# Side-chain swaps in a minibinder against an actinomycete integrase

The surface that the binder covered on its target, a site-specific integrase from Actinomycetes, was made of β-strands, neighbouring loops and part of a helix. It offered aromatic and aliphatic side chains, exposed backbone and a scattering of charges. Every structure and outcome described here was computed, and none was measured.

Target sequence: MEERVQAFRVVLPSGTRYWTVVDADYVVVQEADRFLRETRLARGRAETTTKAYAEGVSLFLRWCEATGRDWKTAAREMGLFMLWLKWTPGRGGKRASVVVPGPGSKPVRQEIRVNKVVTAVRMFLLSAYKPTCTGGYT

Starting binder, 90 residues: MPARRVRFRIFKEDGRIRVEPVDAESEDAVVDVRVLKTGDPNIYKVILFFFNPNNEAHTIKVEYDVDDPSLEVTIDQYSDGTVRFSYTLQ

Structure prediction before any mutation:
Amino acid sequence: MEERVQAFRVVLPSGTRYWTVVDADYVVVQEADRFLRETRLARGRAETTTKAYAEGVSLFLRWCEATGRDWKTAAREMGLFMLWLKWTPGRGGKRASVVVPGPGSKPVRQEIRVNKVVTAVRMFLLSAYKPTCTGGYT
Amino acid sequence: MPARRVRFRIFKEDGRIRVEPVDAESEDAVVDVRVLKTGDPNIYKVILFFFNPNNEAHTIKVEYDVDDPSLEVTIDQYSDGTVRFSYTLQ
């Protein structure tokens, strides 16, 4: 069983649920967690919104890992990420998802799904470019 | 010296993996627990999710073999946000 960067559901002591992002070793991706907690708790968005955003951010980070990119600078190549989303199976070439594109192949993700993922990633990147120290939030 | 030391016991009971605080000081320290299967039917990954004193999210991953005695996990949380853990079989 291959572990990957993934969305991870958290139930807070209040009973409130949100989704964060963990890496292959289940270590929290701090910038993603700050974004997702802010989205859920400060901006009042639904749990399902944080799930969709966490899934989108996870896909982006997987793309960065698969292509040797630093996610902090990868935004300049968003078009390549969109192409990767369109044609790369979600299960990463394991036994269940081996589909090789050829003439007449359909994309693995529809355009509306790609656009939703890209939106989530752009919101994450805007959040991550802000100063992360507490003194930066006035 | 850690700003907070908490302890949890991991064990199997009634076919389920249980995670319980050892004392009252530990009761609210872990926010969420996830138990995951591995490729070995006797070994489980136990993920403890918590926030450090600086309100930063952390996880601890411990593998538990159900053929072993209970496992006690100690989590030391420091004022600078550092988290360290250790575990012993009981």

The binder met this surface with its third, fourth and fifth strands. Each candidate carried one or two swaps and was compared with the parent, meaning the best design up to that point.

## The helix-facing side and the patch around target Tyr26

Following Ala57→Ser, predicted binding to the target was reduced. Ala57, on the binder's fifth strand, had packed against target Val28 and made a backbone hydrogen bond to target Gln30. Serine kept both and added a hydrogen bond to target Asp33. A hydroxyl must shed water to enter an interface, and the new bond may not have repaid that cost in a tight space. The starting design remained the parent.

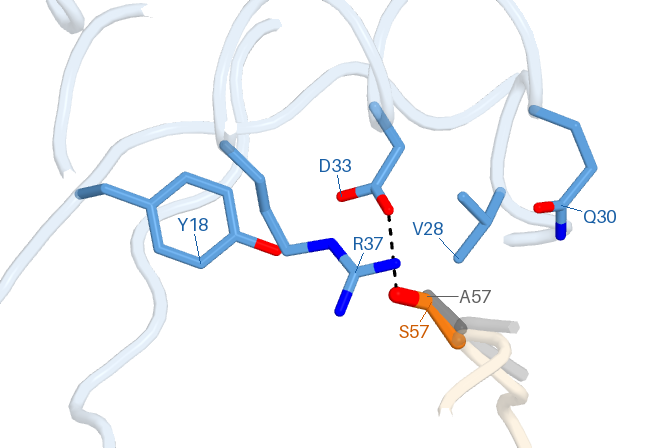
Ala57→Ser, with the old side chain in gray, the new one in orange, and target Tyr18, Val28, Gln30, Asp33 and Arg37 in blue. In every panel, a dashed line is a polar contact in that particular model; the text goes by what most predictions agree on, which may be fewer bonds.

Given Leu36→Val + Pro53→Met, the next candidate was expected to surpass the parent in binding the target. On the third strand, valine packed against target Tyr26 as leucine had, while loop position 53 made no lasting target contact before or after. Valine's β-branched shape suits a strand, and replacing proline frees a loop, but neither swap could be credited separately. Both were carried forward.

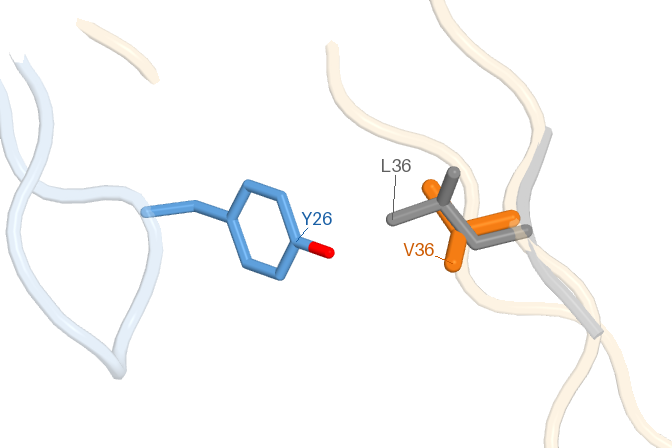
Leu36→Val beside target Tyr26.

For Phe51→Tyr, the computed result was a loss of binding relative to the parent. Phe51, on the fourth strand, lay against target Leu12 and Arg37. Tyrosine preserved that packing and gained a hydrogen bond to target Tyr18. As with serine at 57, an added hydroxyl found a partner without helping, which suggested that this site preferred a nonpolar ring. Phenylalanine stayed.

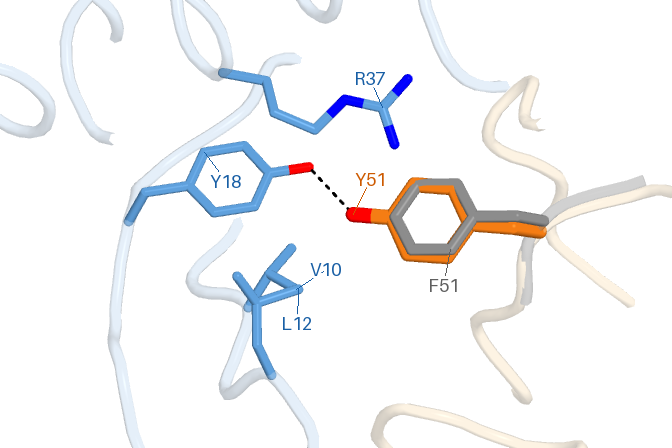
Phe51→Tyr among target Val10, Leu12, Tyr18 and Arg37.

The predicted affinity conferred by Lys61→Val exceeded that of the parent. Both side chains only grazed target Asp25 and Tyr26, so the contacts did not explain the gain. Valine may have steadied the binder's fifth strand, since it favors that conformation more than a long, flexible lysine does. This candidate became the parent.

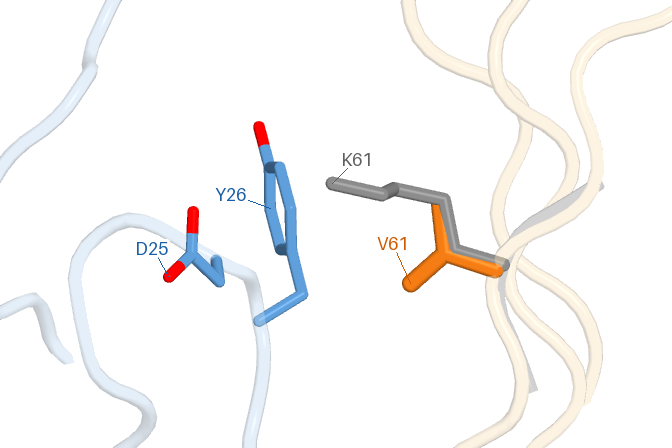
Lys61→Val near target Asp25 and Tyr26.

As far as modelled binding went, Glu56→Leu + Ala57→Asn was strongly detrimental. Glu56 had only brushed target Gln30 and Arg37, whereas Ala57 had sat directly on target Val28. The candidate could not be placed reliably on the target, leaving no new contacts to interpret. A larger, polar residue at 57 was a plausible cause, although the leucine could also have contributed. Neither swap was kept.

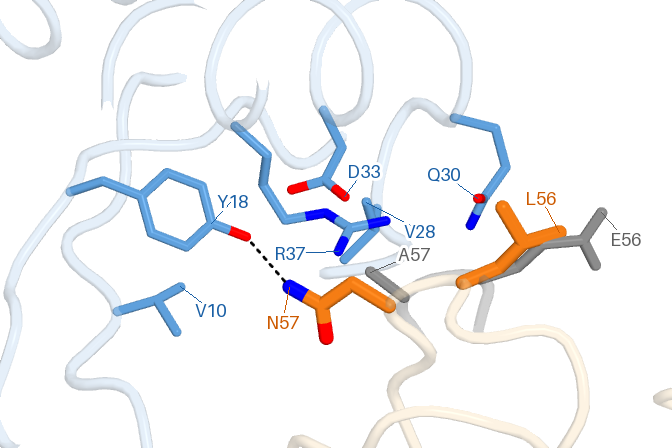
Glu56→Leu + Ala57→Asn, with target Val10, Tyr18, Val28, Gln30, Asp33 and Arg37.

Carrying Val36→Ile + Val61→Ile, the binder was predicted to underperform the parent by a wide margin. In the parent, both valines just reached target Tyr26. The longer isoleucines both packed against it, but binder Ile47 lost its contact with target Phe8. Extra bulk around the tyrosine may have nudged the binder away from a better fit nearby. The two valines were retained.

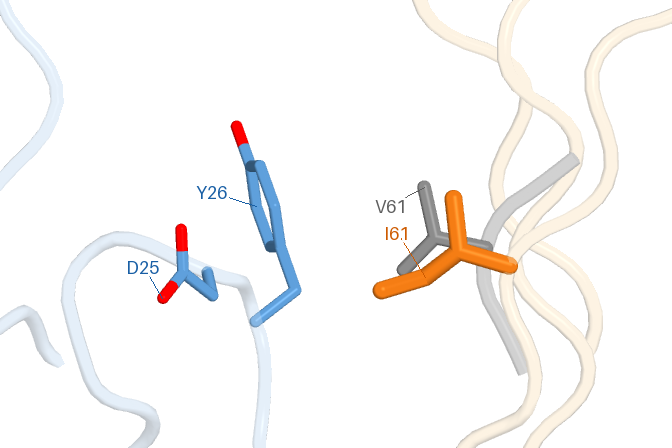
Val61→Ile beside target Asp25 and Tyr26.

## The hydrophobic face of the target's strands

Following Ala57→Ile, computed binding was sharply reduced. Isoleucine kept the backbone hydrogen bond to target Gln30 but packed on target Tyr18 in place of Val28. Binder Phe49 gained contact with target Phe8, while binder Ile47 lost it and binder Phe51 came away from target Arg37. Such widespread rearrangement suggested that the side chain was too large for the space alanine occupied, and the swap was dropped.

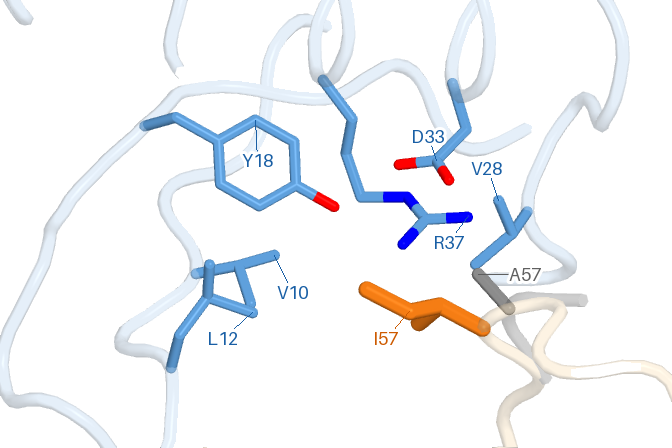
Ala57→Ile among target Val10, Leu12, Tyr18, Val28, Asp33 and Arg37.

With Val31→Phe + Thr38→Ser, the candidate was expected to fall far short of the parent in binding. Val31, on the third strand, had rested on target Leu12 and Pro13, and phenylalanine reached target Val10 as well. Loop position 38 had no consistent target contact in either form. Binder Phe49 again took over from Ile47 on target Phe8, and binder Ala57 left target Val28. The ring may have wedged the surfaces out of alignment, though its effect was not isolated. The parent stood.

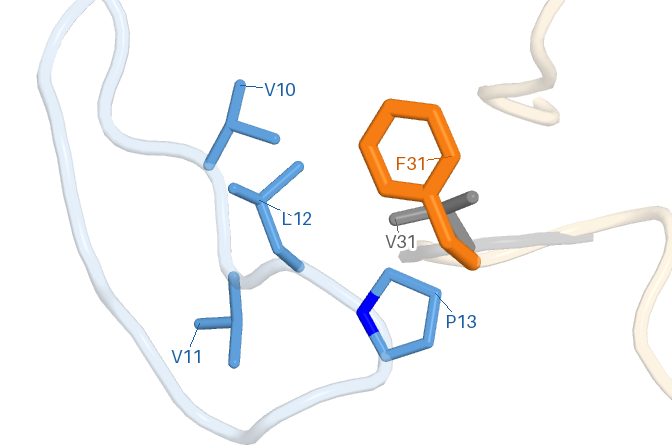
Val31→Phe with target Val10, Val11, Leu12 and Pro13.

For Phe49→Leu, the modelled result was a large loss of binding relative to the parent. Phe49, in the middle of the fourth strand, had spanned target Val10 and Val28, and with leucine there no dependable complex emerged. Leucine is also hydrophobic, but it is smaller and lacks a flat face, so the ring's size and shape probably mattered. The swap was discarded.

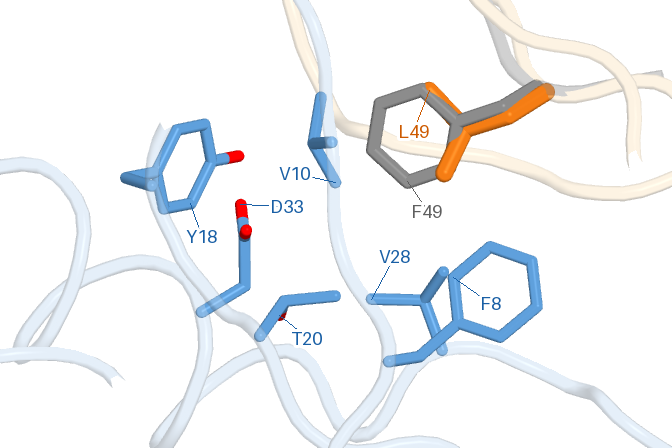
Phe49→Leu among target Phe8, Val10, Tyr18, Thr20, Val28 and Asp33.

The affinity predicted for Ile47→Thr trailed that of the parent by a long way. Ile47, on the same strand, had bridged the rings of target Phe8 and Tyr26, whereas the threonine candidate had no well-defined position on the target. Threonine keeps the β-branch but is shorter and polar, so it probably could not fill the greasy space between those rings. Isoleucine stayed.

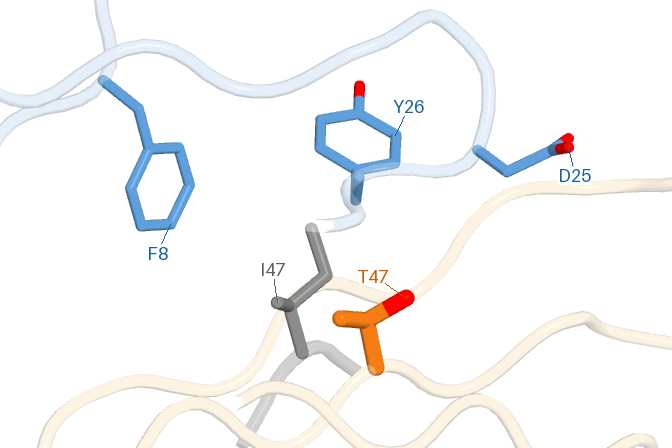
Ile47→Thr with target Phe8, Asp25 and Tyr26.

In terms of predicted binding, Phe51→Met + Thr59→Phe was highly detrimental. The pair removed the ring that packed on target Leu12 and Arg37, along with the fifth-strand threonine that hydrogen-bonded to the backbone of target Tyr26. The resulting binding mode was too uncertain to read. Either a flexible chain at 51 or a bulky, nonpolar ring at 59 could have been responsible, and neither was adopted.

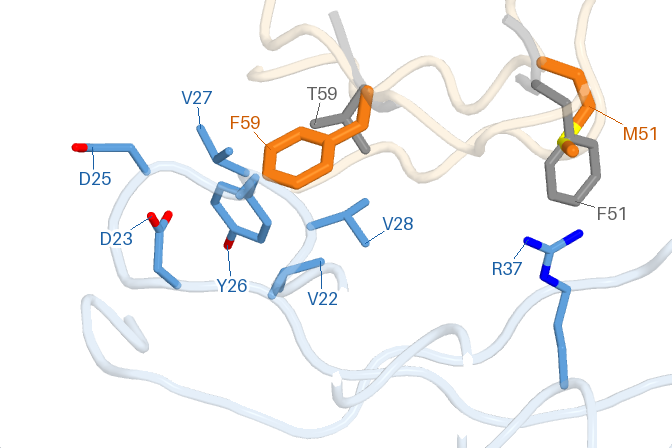
Phe51→Met + Thr59→Phe, laid onto the parent's pose, with target Val22, Asp23, Asp25, Tyr26, Val27, Val28 and Arg37.

A binder bearing Thr38→Val + Phe49→Leu greatly underperformed the parent in computed binding. Thr38 had made no regular contact with the target, while Phe49 had covered target Val10 and Val28. Once more, no trustworthy arrangement of the two proteins was found. Leucine at 49 had done the same alone, so it was the likely cause, and valine at 38 did not rescue it. Both swaps were set aside.

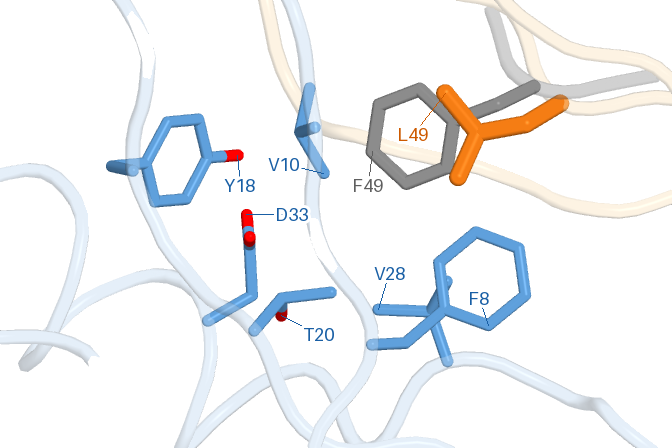
Phe49→Leu with target Phe8, Val10, Tyr18, Thr20, Val28 and Asp33.

## The target's exposed backbone and the helix-facing side

Following Asp32→Thr, predicted binding was enhanced. Asp32, on the third strand, had packed on target Val11 and hydrogen-bonded to its backbone. Threonine kept the bond and packed on target Phe8 instead, while binder Phe49 gained contacts with target Phe8 and Thr20. A small, uncharged residue that favors strands and offers both a hydroxyl and a methyl group seemed well matched to this mix of backbone and nonpolar surface. It joined the parent.

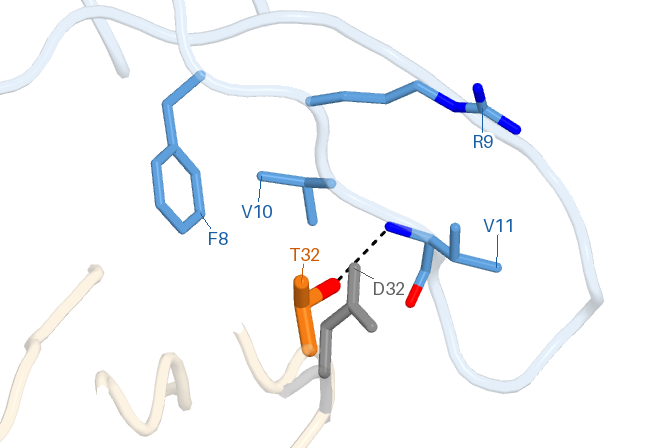
Asp32→Thr beside target Phe8, Arg9, Val10 and Val11.

Given Thr32→Trp, the candidate was expected to bind less well than this new parent. Tryptophan packed on target Val10 and Val11, leaving Phe8, and its hydrogen bond went to the backbone of target Arg9 instead of Val11. Binder Arg34 lost its own bond to that Arg9 backbone, and binder Phe49 lost target Phe8 and Thr20. The large indole apparently made its contacts at its neighbours' expense, so threonine was kept.

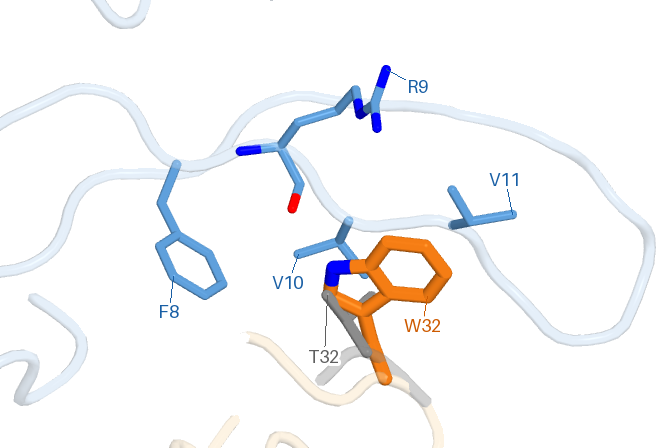
Thr32→Trp beside target Phe8, Arg9, Val10 and Val11.

For Ala57→Val, the computed result was a steep loss of binding relative to the parent. The backbone bond to target Gln30 survived, but valine pressed on target Asp33 instead of Val28, and binder Ile47 lost target Phe8. Serine, isoleucine and now valine had each fared worse as single swaps, the branched pair most of all. That pattern pointed to a site with room for little beyond a methyl group, and alanine remained.

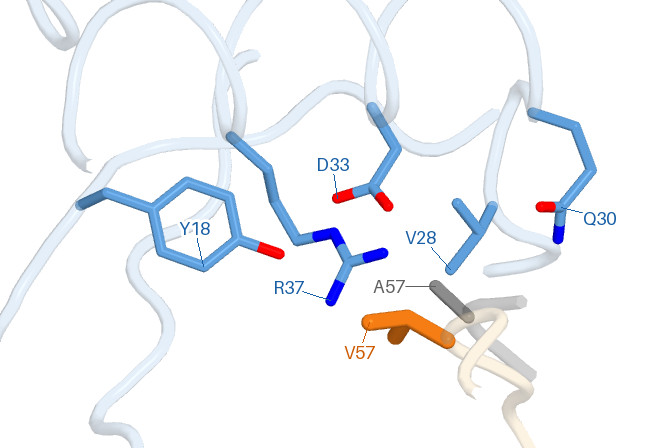
Ala57→Val among target Tyr18, Val28, Gln30, Asp33 and Arg37.

The modelled affinity conferred by Arg34→Gln + Phe49→Tyr lay far below that of the parent. On the third strand, glutamine still packed on target Phe8 but lacked arginine's hydrogen bond to the backbone of target Arg9. Tyrosine kept target Phe8, Val10 and Val28, lost Thr20, and hydrogen-bonded to target Tyr18 and Asp33. Burying another hydroxyl may have been costly, but the effects of the two swaps could not be separated. Neither was carried on.

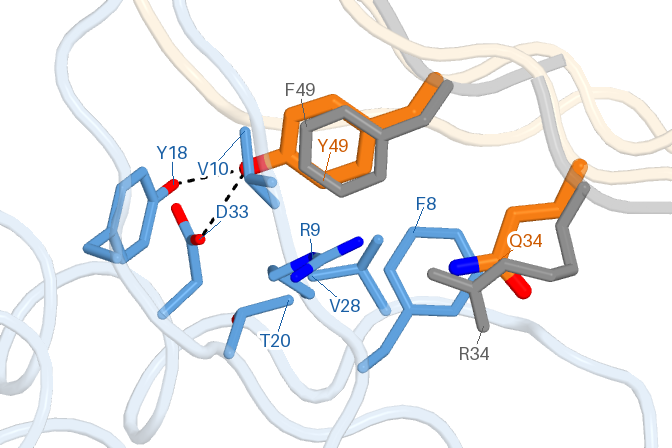
Arg34→Gln + Phe49→Tyr with target Phe8, Arg9, Val10, Tyr18, Thr20, Val28 and Asp33.

As far as computed binding went, Arg34→Glu + Asn52→Asp was very unfavorable. Glutamate kept the packing on target Phe8 but could not donate a hydrogen bond to the backbone of target Arg9. Position 52, on the fourth strand, stayed out of regular contact. Binder Phe51 gained target Tyr18, and binder Val31 lost target Leu12. In the starting design, Arg34 had sat near the like charge of target Arg9, yet this pair of acidic swaps brought no benefit and was dropped.

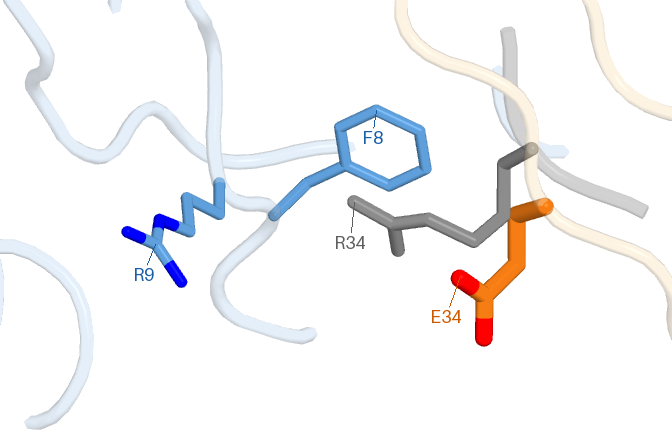
Arg34→Glu next to target Phe8 and Arg9.

Carrying Val31→Gln + Arg34→Leu, the binder was predicted to underperform the parent severely. Polar glutamine touched target Pro13 but gave up valine's packing on target Leu12. Leucine still lay on target Phe8, without arginine's bond to the target Arg9 backbone. Every replacement of Arg34 had thus lost that bond and fared badly, but always alongside another swap, so arginine's importance remained an inference. The parent was unchanged.

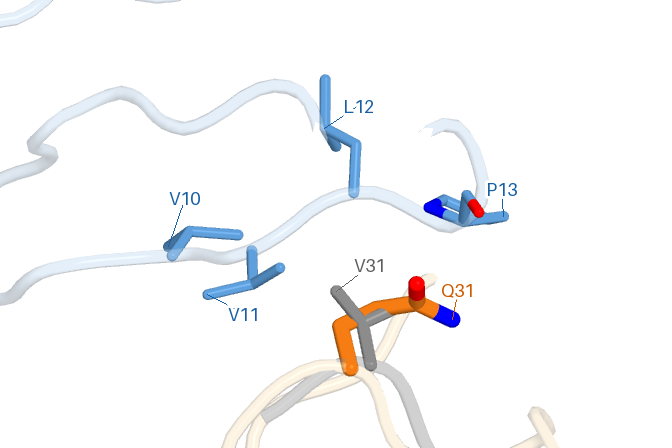
Val31→Gln with target Val10, Val11, Leu12 and Pro13.

Following Glu56→Asp, predicted binding was essentially unaltered. Both acidic side chains, on the fifth strand, only skimmed target Gln30 and Arg37, so shortening this one changed little locally. Binder Arg34 lost its bond to the target Arg9 backbone without an evident penalty, a caution against giving that bond alone too much weight. With no gain, the parent was retained.

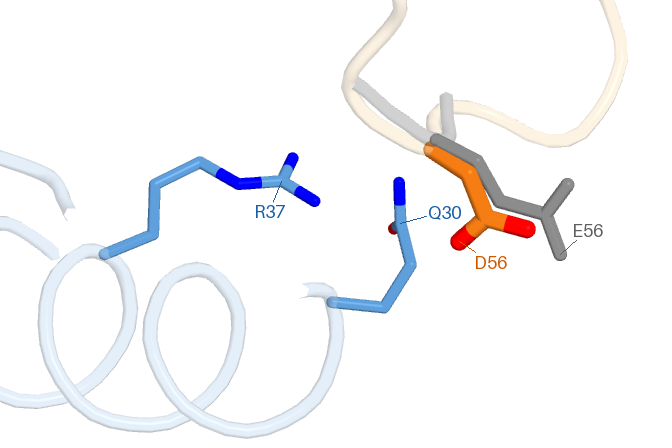
Glu56→Asp near target Gln30 and Arg37.

## The interface as a whole

The best design overall carried Asp32→Thr + Leu36→Val + Pro53→Met + Lys61→Val. It was predicted to bind far better than the starting design, and its interface was modelled with confidence.

Final binder: MPARRVRFRIFKEDGRIRVEPVDAESEDAVVTVRVVKTGDPNIYKVILFFFNMNNEAHTIVVEYDVDDPSLEVTIDQYSDGTVRFSYTLQ

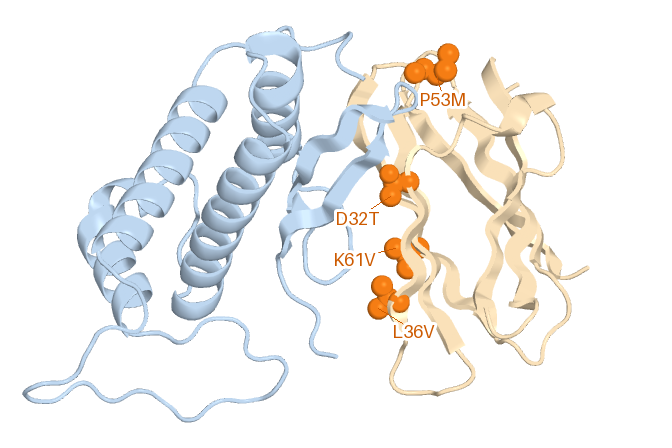
The whole final complex, with the target in pale blue, the binder in pale orange and the side chains that differ from the start as orange spheres.

The predictions favored a closely fitted hydrophobic centre on the binder's fourth strand. This meant isoleucine at 47 between target Phe8 and Tyr26, phenylalanine at 49 over target Phe8, Val10, Thr20 and Val28, and phenylalanine at 51 against target Leu12, Arg37 and Thr138. Around that centre they favored compact residues: alanine at 57 on target Val28, threonine at 32 on target Phe8 and the Val11 backbone, and valine at 61. Valine at 31 and 36, arginine at 34 and threonine at 59 also belonged to the preferred design, though they were only tested in paired swaps. The salt bridge from binder Lys45 to target Glu3 and the backbone bond from binder Asn55 to target Arg37 were never varied.

The predictions disfavored shrinking the central side chains at 47 and 49, enlarging alanine at 57, placing a bulky ring at 32, and adding hydroxyls at 51 or 57, even where they formed new hydrogen bonds. On this target, the computed advantage went to side chains that fitted their space and left their neighbours' packing intact.